A nanobody against a GIY-YIG domain: reading the interface one substitution at a time

Start with F51, a target phenylalanine on a strand, its ring available to a partner. Beside it on the strand are P52 and H53; nearby helices and loops add I66, L69 and L77, with charged R68 and E73 among them. What should a binder place against a surface that is greasy in the middle and charged in places?

The target is a GIY-YIG domain-containing protein from Pseudomonadota, and the binder is a nanobody, numbered sequentially along its chain. Nothing here has been tested at the bench: the structures and the effects on binding alike are a model's predictions. Each design is compared with the parent sequence, meaning the best one so far.

Target sequence: MAWFVYLIECTDGSVYTGVAVDVERRYAEHAAGKGARYTRAHPPARLLARFPHPDRSSALKAEHAIKRLSASEKRALARQP
Starting nanobody, the first parent sequence: QVQLQESGGGLVQAGGSLRLSCAASGSVDDILYTGWYRQAPGKQRELVAHSLFGGIPGYADSVKGRFTISRDNAKNTVYLQMNSLKPEDTAVYYCNAFARDSSGKYSAYWGQGTQVTVSS

A model of the two together, with the target as the first chain:
């Protein structure tokens, strides 16, 4: 069972970074206003990307690194072909 | 400035192996994403293998089980081990990295490419 680091584009143009095992379910929680404080204030528009990791620890390390990126840098990361 | 340089390409017979290297140089201190892409004559560039920092690598279906991406962080070098090569693997191979430069900004960088030719 993989852990994922995922990126959500919000309607205001910001980009939220999170971790989950079930990204679809976690996204639905964000969309319903039950996800995170940030996404309750910044409604989600779509899932930009997800990246699989072998365990929670490695996913959290990647999440931490990605959270330092600007919204434009997160979009550039999500668009890697 | 971050610069990527591929090496390890060449001519090899079908069934053989090659190991490509991609050395990152310049003011690079954080590589978050790495990838290998290839472009054969008359075709569009396609993803071969990639991984996020600490992540599970992804591979194109045509190379799964034969190619392995890896990374040596101490050397800022990315590798592509290519086994059981086929003539259809003939292409120019490009490395790609999403990395932080000395200004603190993350960007995508591309190497110049290395030719791999697999003879039948």
């Amino acid at each position: 069972m993989a852990w994922f680091v995922y990126l959500i584009e919000c309607t205001d143009g910001s980009v939220y970074t999170g971790v989950a095992v079930d990204v679809e379910r976690r996204y639905a929680e964000h969309a319903a206003g039950k996800g995170a404080r940030y996404t309750r204030a910044h409604p989600p528009a779509r899932l930009l990307a997800r990246f699989p990791h072998p365990d929670r620890s490695s996913a959290l390390k990647a999440e931490h690194a990605i959270k330092r990126l600007s919204a434009s840098e997160k979009r550039a990361l999500a668009r890697q072909p | 400035q971050v610069q990527l340089q591929e090496s390890g390409g060449g001519l090899v017979q079908a069934g053989g192996s090659l190991r490509l290297s991609c050395a990152a140089s310049g003011s690079v201190d954080d590589i978050l994403y790495t990838g290998w892409y290839r472009q054969a004559p008359g075709k569009q560039r396609e993803l071969v293998a990639h991984s996020l920092f600490g992540g599970i690598p992804g591979y194109a279906d045509s190379v799964k089980g034969r190619f392995t991406i890896s990374r040596d962080n101490a050397k800022n070098t990315v590798y592509l081990q290519m086994n059981s090569l086929k003539p259809e693997d003939t292409a120019v191979y490009y490395c790609n990295a999403f990395a932080r430069d000395s200004s603190g900004k993350y960007s995508a960088y591309w190497g110049q490419g290395t030719q791999v030719t697999v003879s039948s």

Any predicted binding benefit from K105R? The binder's K105, in CDR3, only grazes the target's E73.

Prediction: No benefit, no harm. R105 grazes E73 just as lightly. Both side chains are positively charged, which probably explains why little changes. The parent sequence stays.

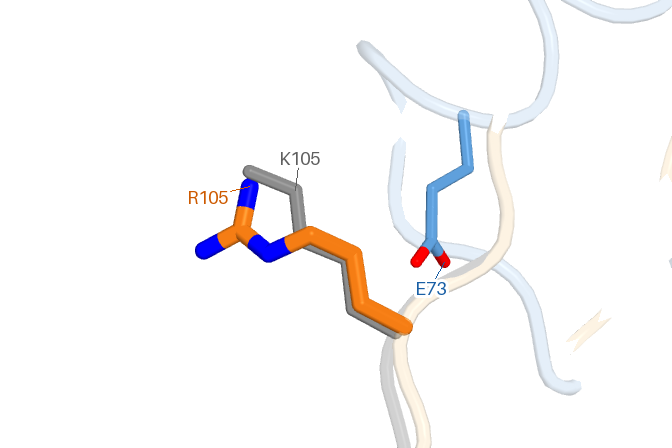
Close-up of K105R, with the old side chain in gray, the new one in orange and the target's E73 in blue. Here and below, any dashes link polar atoms that lie close in one sampled model; the text counts only contacts that most of the models share.

Statement: I56F together with Y106L would impair recognition of the target. True? In CDR2, the binder's I56 pairs backbone to backbone with the target's P52 and lies against P52, H53 and P54. In CDR3, Y106 covers the target's L69 and E73 and hydrogen-bonds to E73 through its own backbone.

Prediction: True, recognition would be badly impaired. The model finds no placement it trusts, so there are no new contacts to interpret. Either substitution, or both, could be responsible. The parent sequence stays.

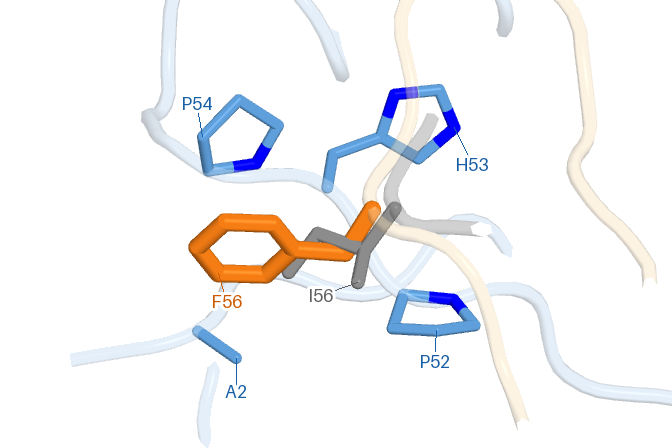
Close-up of I56F, with the target's A2, P52, H53 and P54.

Is binding predicted to be lost with G54T plus G55L? Both binder glycines are in CDR2. G54 comes near the target's H53, P54 and S58, while G55 gives a backbone hydrogen bond to H53.

Prediction: Yes, binding declines, and by a large margin. Again the model settles on no reliable pose. Both substitutions add a side chain where there was none, so crowding is a fair inference, but the pair cannot say which one matters. The parent sequence stays.

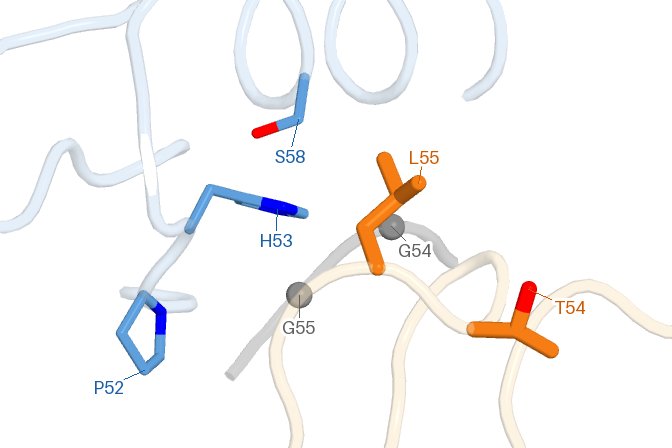
Close-up of G54T and G55L, with the target's P52, H53 and S58.

Is the target predicted to be bound less tightly after T34S? The binder's T34 is in CDR1 and makes no lasting contact with the target.

Prediction: No, about equally tightly. S34 makes no lasting contact either. A small hydroxyl-bearing residue replaces another, away from the target, so a neutral result is unsurprising. The parent sequence stays.

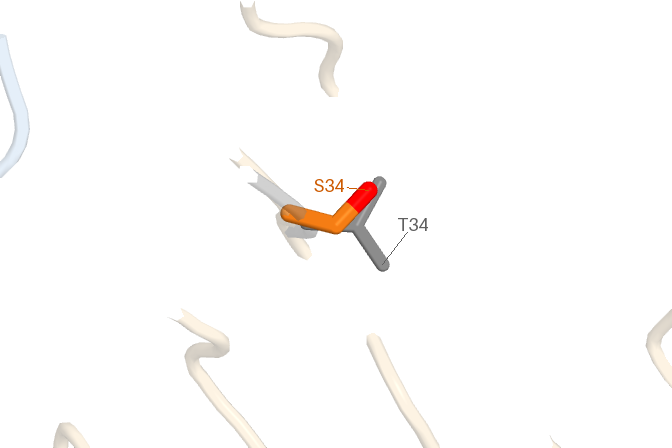
Close-up of T34S, where no target residue is close enough to be drawn.

Any predicted binding benefit from Y106A? The binder's Y106 lies against the target's L69 and E73, and its backbone hydrogen-bonds to E73.

Prediction: Yes, a plain benefit. A106 keeps the backbone bond and still touches E73, but gives up L69. The retained bond needs no large side chain, which may be why the ring can go; the contacts do not show why predicted binding should improve. This substitution is carried forward in the new parent sequence.

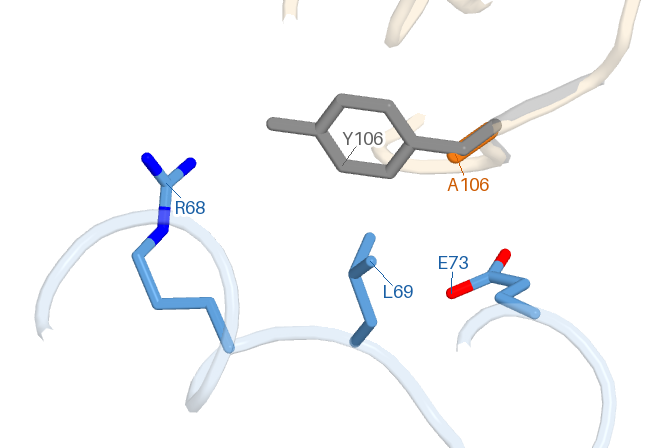
Close-up of Y106A, with the target's R68, L69 and E73.

Statement: I56V would impair recognition of the target. True? The binder's I56 still pairs with the backbone of the target's P52 and lies against P52, H53 and P54.

Prediction: True, recognition would be impaired. Yet V56 keeps every one of those contacts, and the binder's H50 even gains one with the target's P81. Valine is smaller than isoleucine, so a looser fit is possible, though the contacts themselves do not reveal it. The parent sequence stays.

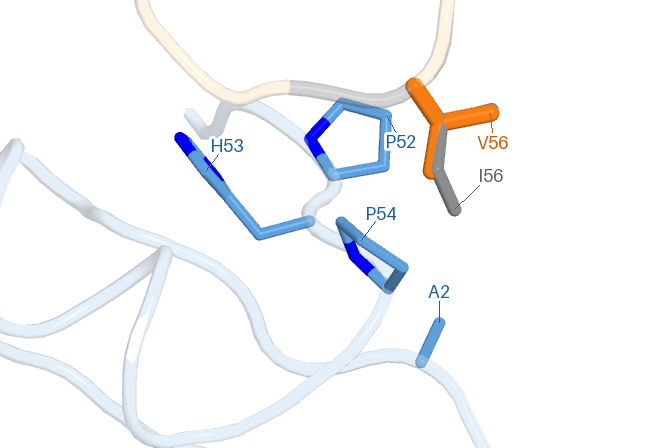
Close-up of I56V, with the target's A2, P52, H53 and P54.

Is binding predicted to be lost with I56L and F98Y together? I56 has the strand contacts just described. The binder's F98, in CDR3, sits against the target's E73, A76, L77 and Q80.

Prediction: Yes, binding declines sharply. No trustworthy pose emerges. Tyrosine brings a polar hydroxyl to a partly greasy pocket, and leucine changes the shape at 56; either might hurt, and the pair does not separate them. The parent sequence stays.

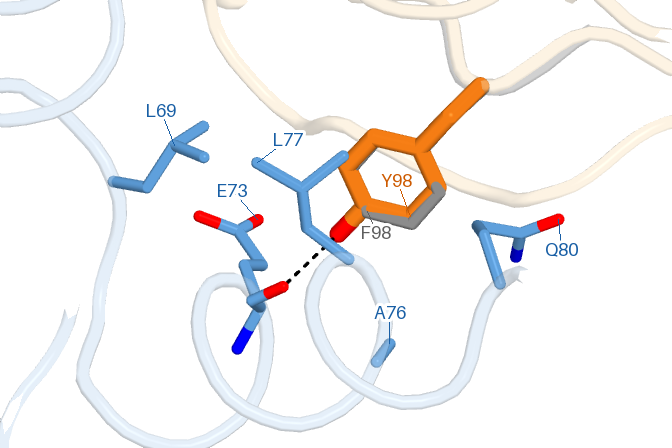
Close-up of F98Y, with the target's L69, E73, A76, L77 and Q80.

Is the target predicted to be bound less tightly after R100E? The binder's R100, in CDR3, rests against the target's R68, positive charge beside positive charge.

Prediction: No, about equally tightly. E100 now forms a salt bridge with R68 and touches L69. Opposite charges replace like ones, which ought to help, but no gain is predicted and the contacts do not say why. The parent sequence stays, with R100 in place.

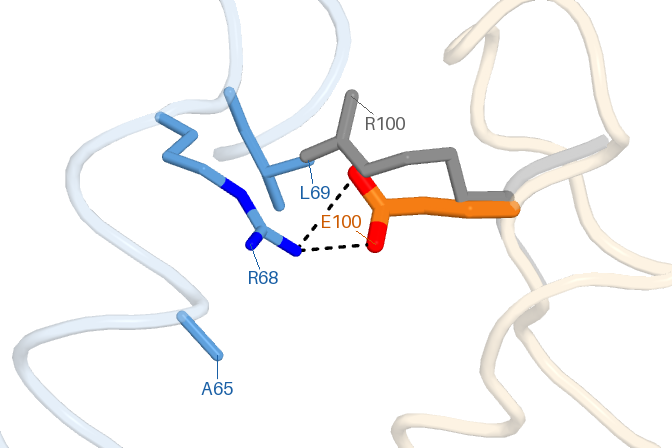
Close-up of R100E, with the target's A65, R68 and L69.

Any predicted binding benefit from G54Y? The binder's G54 comes near the target's H53, P54 and S58 without really engaging them.

Prediction: No benefit, no harm. Y54 lies against the target's S58 and K61. The large side chain evidently fits, but its new contacts seem to add little, perhaps because these partners are polar or charged rather than greasy. The parent sequence stays.

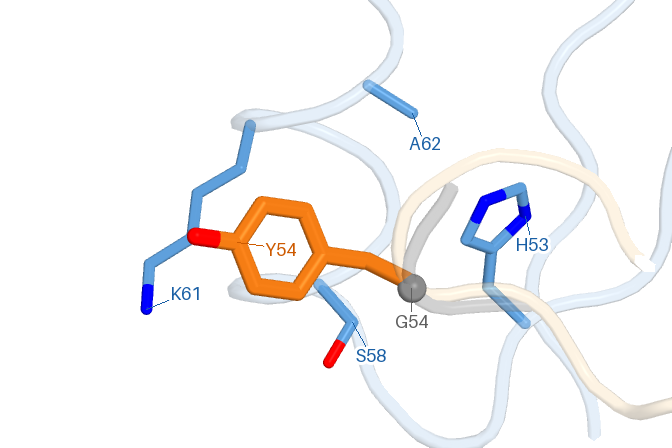
Close-up of G54Y, with the target's H53, S58, K61 and A62.

Statement: N96A would impair recognition of the target. True? The binder's N96, in CDR3, hydrogen-bonds to the target's Q80.

Prediction: Not true; recognition stays about steady. A96 makes no lasting contact, so the bond simply disappears. It was probably worth little, as polar groups like these can often bond to water instead. The parent sequence stays.

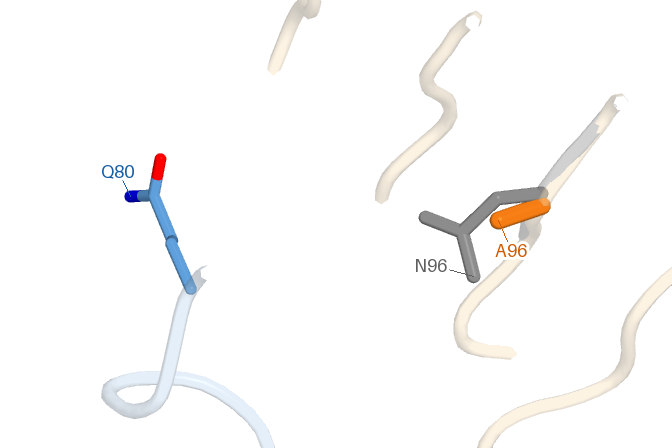
Close-up of N96A, with the target's Q80.

Is binding predicted to be lost with Y33V? The binder's Y33, in CDR1, lies against the target's L77 and Q80.

Prediction: Yes, binding declines. V33 only skims those two residues. Nearby, the binder's Y37 loses P81, L52 loses L77 and N96 loses Q80, while H50 gains P81. Valine has no aromatic ring to spread over L77, and that missing surface is the likely reason. The parent sequence stays.

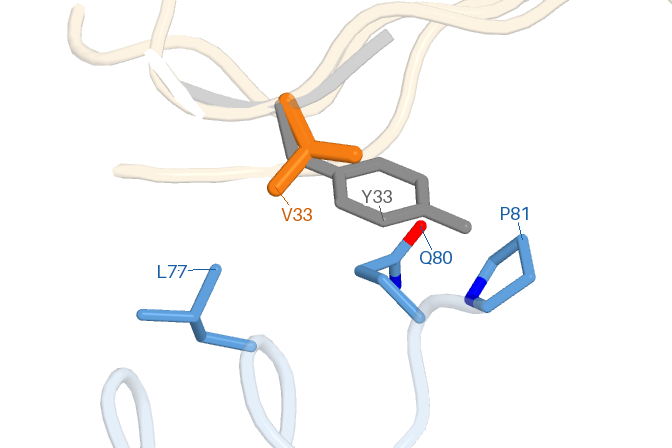
Close-up of Y33V, with the target's L77, Q80 and P81.

Is the target predicted to be bound less tightly after G55M? The binder's G55 now passes close to the target's P52, H53 and P54, with only light contact.

Prediction: Yes, far less tightly. M55 actually touches more: F51, P52 and H53, with a backbone hydrogen bond to H53. But the binder's L52 lets go of H53, and F53 loses its own backbone bond there. The added side chain probably crowds its neighbors. The parent sequence stays.

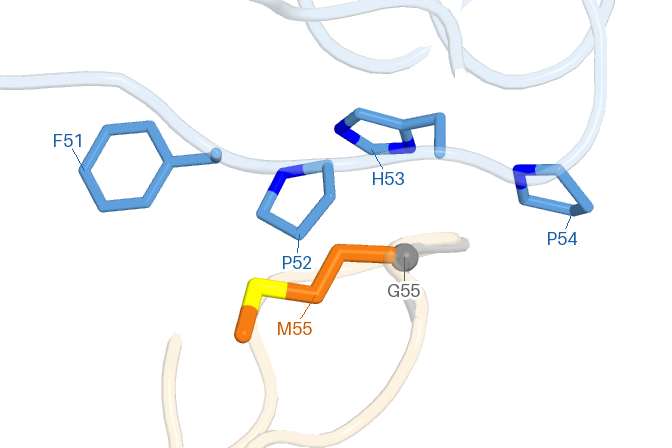
Close-up of G55M, with the target's F51, P52, H53 and P54.

Any predicted binding benefit from L32Q with F98L? The binder's L32, in CDR1, covers the target's L69, and F98 sits against E73, A76, L77 and Q80.

Prediction: None. It's a serious liability, and the model offers no dependable pose. Glutamine sets a polar group against greasy L69, while leucine lacks phenylalanine's ring; either could contribute, and the pair leaves the blame unassigned. The parent sequence stays.

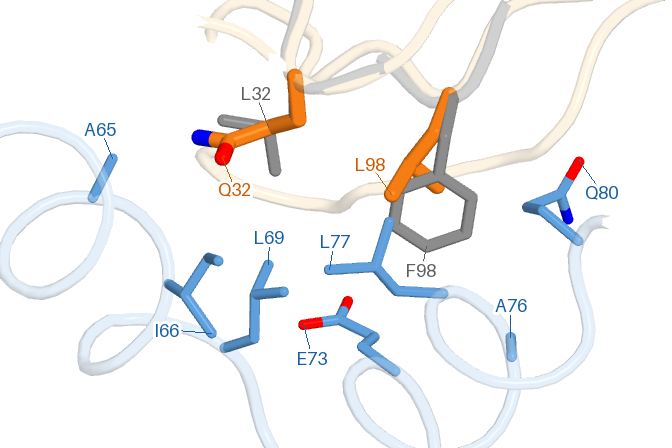
Close-up of L32Q and F98L, laid onto the earlier design's pose, with the target's A65, I66, L69, E73, A76, L77 and Q80.

Statement: H50L combined with L52I would impair recognition of the target. True? Both binder residues are in CDR2. The side chain of H50 hydrogen-bonds to the backbone of the target's P81, and L52 lies against F51, H53, I66 and L77.

Prediction: True, recognition would be badly impaired, with no pose to rely on. Leucine cannot make histidine's hydrogen bond, which may matter, but L52I changes the greasy center at the same time. The parent sequence stays.

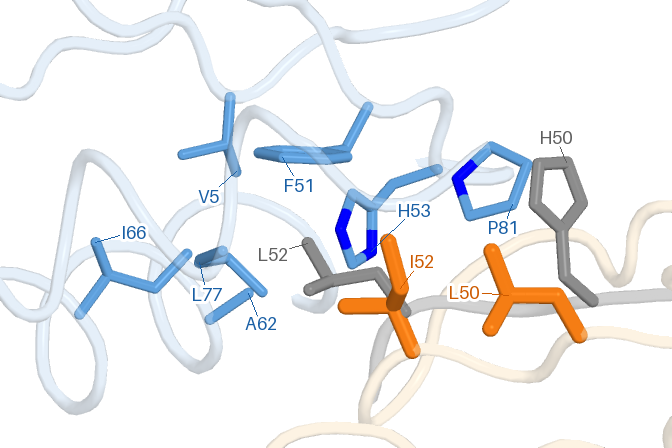
Close-up of H50L and L52I, with the target's V5, F51, H53, A62, I66, L77 and P81.

Is binding predicted to be lost with F53I plus G58Q? In CDR2, the binder's F53 gives a backbone hydrogen bond to the target's H53, and G58 has no lasting contact.

Prediction: No, it's plainly gained. I53 keeps the backbone bond and touches the target's A62; Q58 reaches P52. Around them, the binder's L32 gains I66, Y33 gains F51, and L52 trades I66 for V5. The wider greasy contact may help, though credit belongs to the pair. Both substitutions enter the new parent sequence.

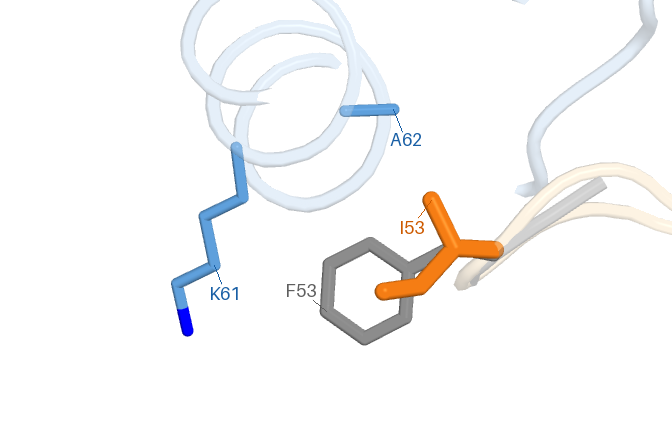
Close-up of F53I, with the target's K61 and A62.

Is the target predicted to be bound less tightly after D30E and G104S? The binder's D30, in CDR1, has no lasting contact in this parent sequence, and G104, in CDR3, only brushes the target's E73.

Prediction: No, more tightly, by a plain margin. E30 forms a salt bridge with the target's R68, while S104 still only brushes E73. Glutamate's longer side chain probably reaches the opposite charge more steadily, though the pair was never split. Both substitutions are carried forward.

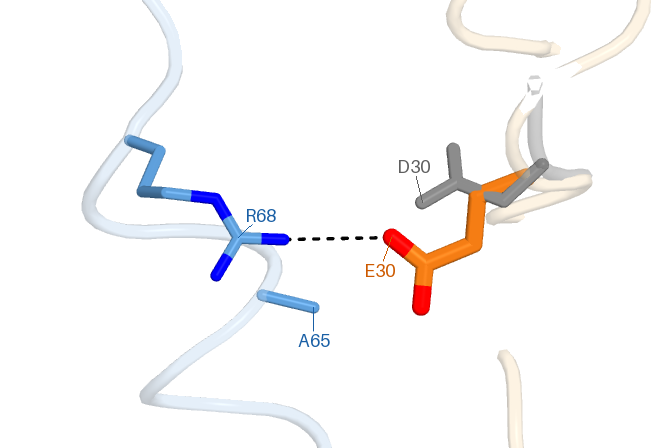
Close-up of D30E, with the target's A65 and R68.

Any predicted binding benefit from L52A with F98R? The binder's L52 lies against the target's V5, F51, H53 and L77; F98 sits against E73, A76, L77 and Q80.

Prediction: None. It's a severe liability, and no pose is convincing. Alanine removes greasy bulk, and arginine brings charge to a partly greasy pocket. Both are plausible causes, not separable here. The parent sequence stays.

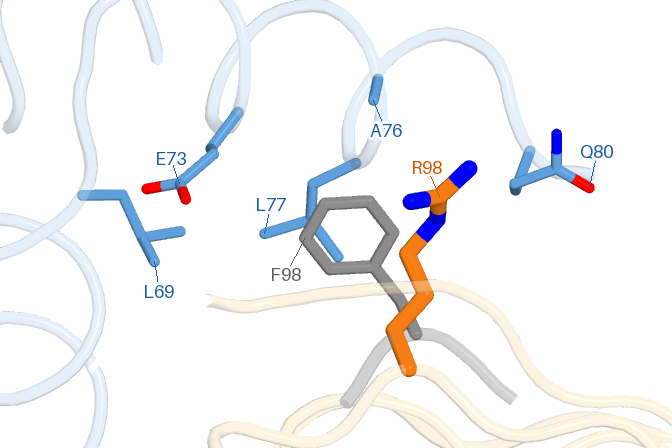
Close-up of F98R, with the target's L69, E73, A76, L77 and Q80.

So which design finishes best? It is the parent sequence that now carries D30E, F53I, G58Q, G104S and Y106A, and it is predicted to bind far better than the starting nanobody.

Final nanobody: QVQLQESGGGLVQAGGSLRLSCAASGSVDEILYTGWYRQAPGKQRELVAHSLIGGIPQYADSVKGRFTISRDNAKNTVYLQMNSLKPEDTAVYYCNAFARDSSSKASAYWGQGTQVTVSS

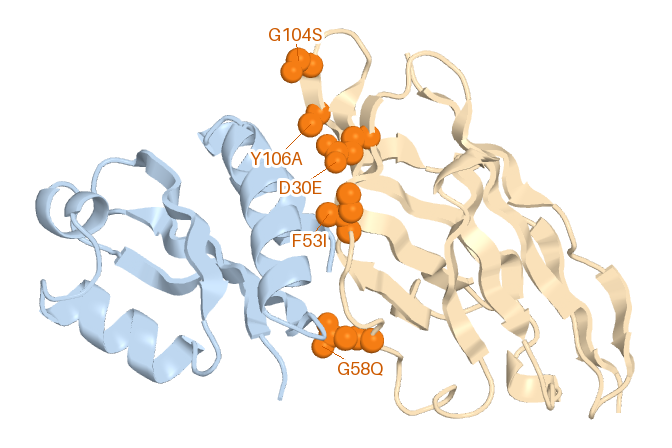
The whole final complex, with the target in pale blue, the binder in pale orange and the side chains that differ from the start as orange spheres.

What, then, does this target want from a binder? The predictions favor a greasy core: L52 against V5, F51, H53 and L77, F98 against A76, L77 and their neighbors, and L32 against I66 and L69. Every change tried at these three positions came with another and was predicted to be far worse, so keeping them is prudent rather than proven. Y33 has clearer support, since valine alone is predicted to weaken binding: an aromatic ring suits this spot.

Along the strand, the predictions favor isoleucine at 56, where even valine alone does worse, and no side chain at 55, where methionine alone does great harm. Position 54 is more forgiving, at least of tyrosine. Isoleucine at 53 and glutamine at 58 look good as a pair. H50 is best left alone, though it was changed only alongside L52.

At 106, a small alanine is preferred to tyrosine, with the backbone bond to E73 preserved. For R68, glutamate at 30 is a sensible partner, with the doubt that it arrived alongside G104S. But a salt bridge is no guarantee: the one from E100 brings no predicted gain. Nor is every hydrogen bond precious, since losing the one from N96 is predicted to cost almost nothing. The advice the predictions favor is to protect the greasy core and the close fit along the strand first, to avoid bulk at 55 and polar or charged swaps in the core, and to treat polar contacts at the edge as extras to be tested one at a time.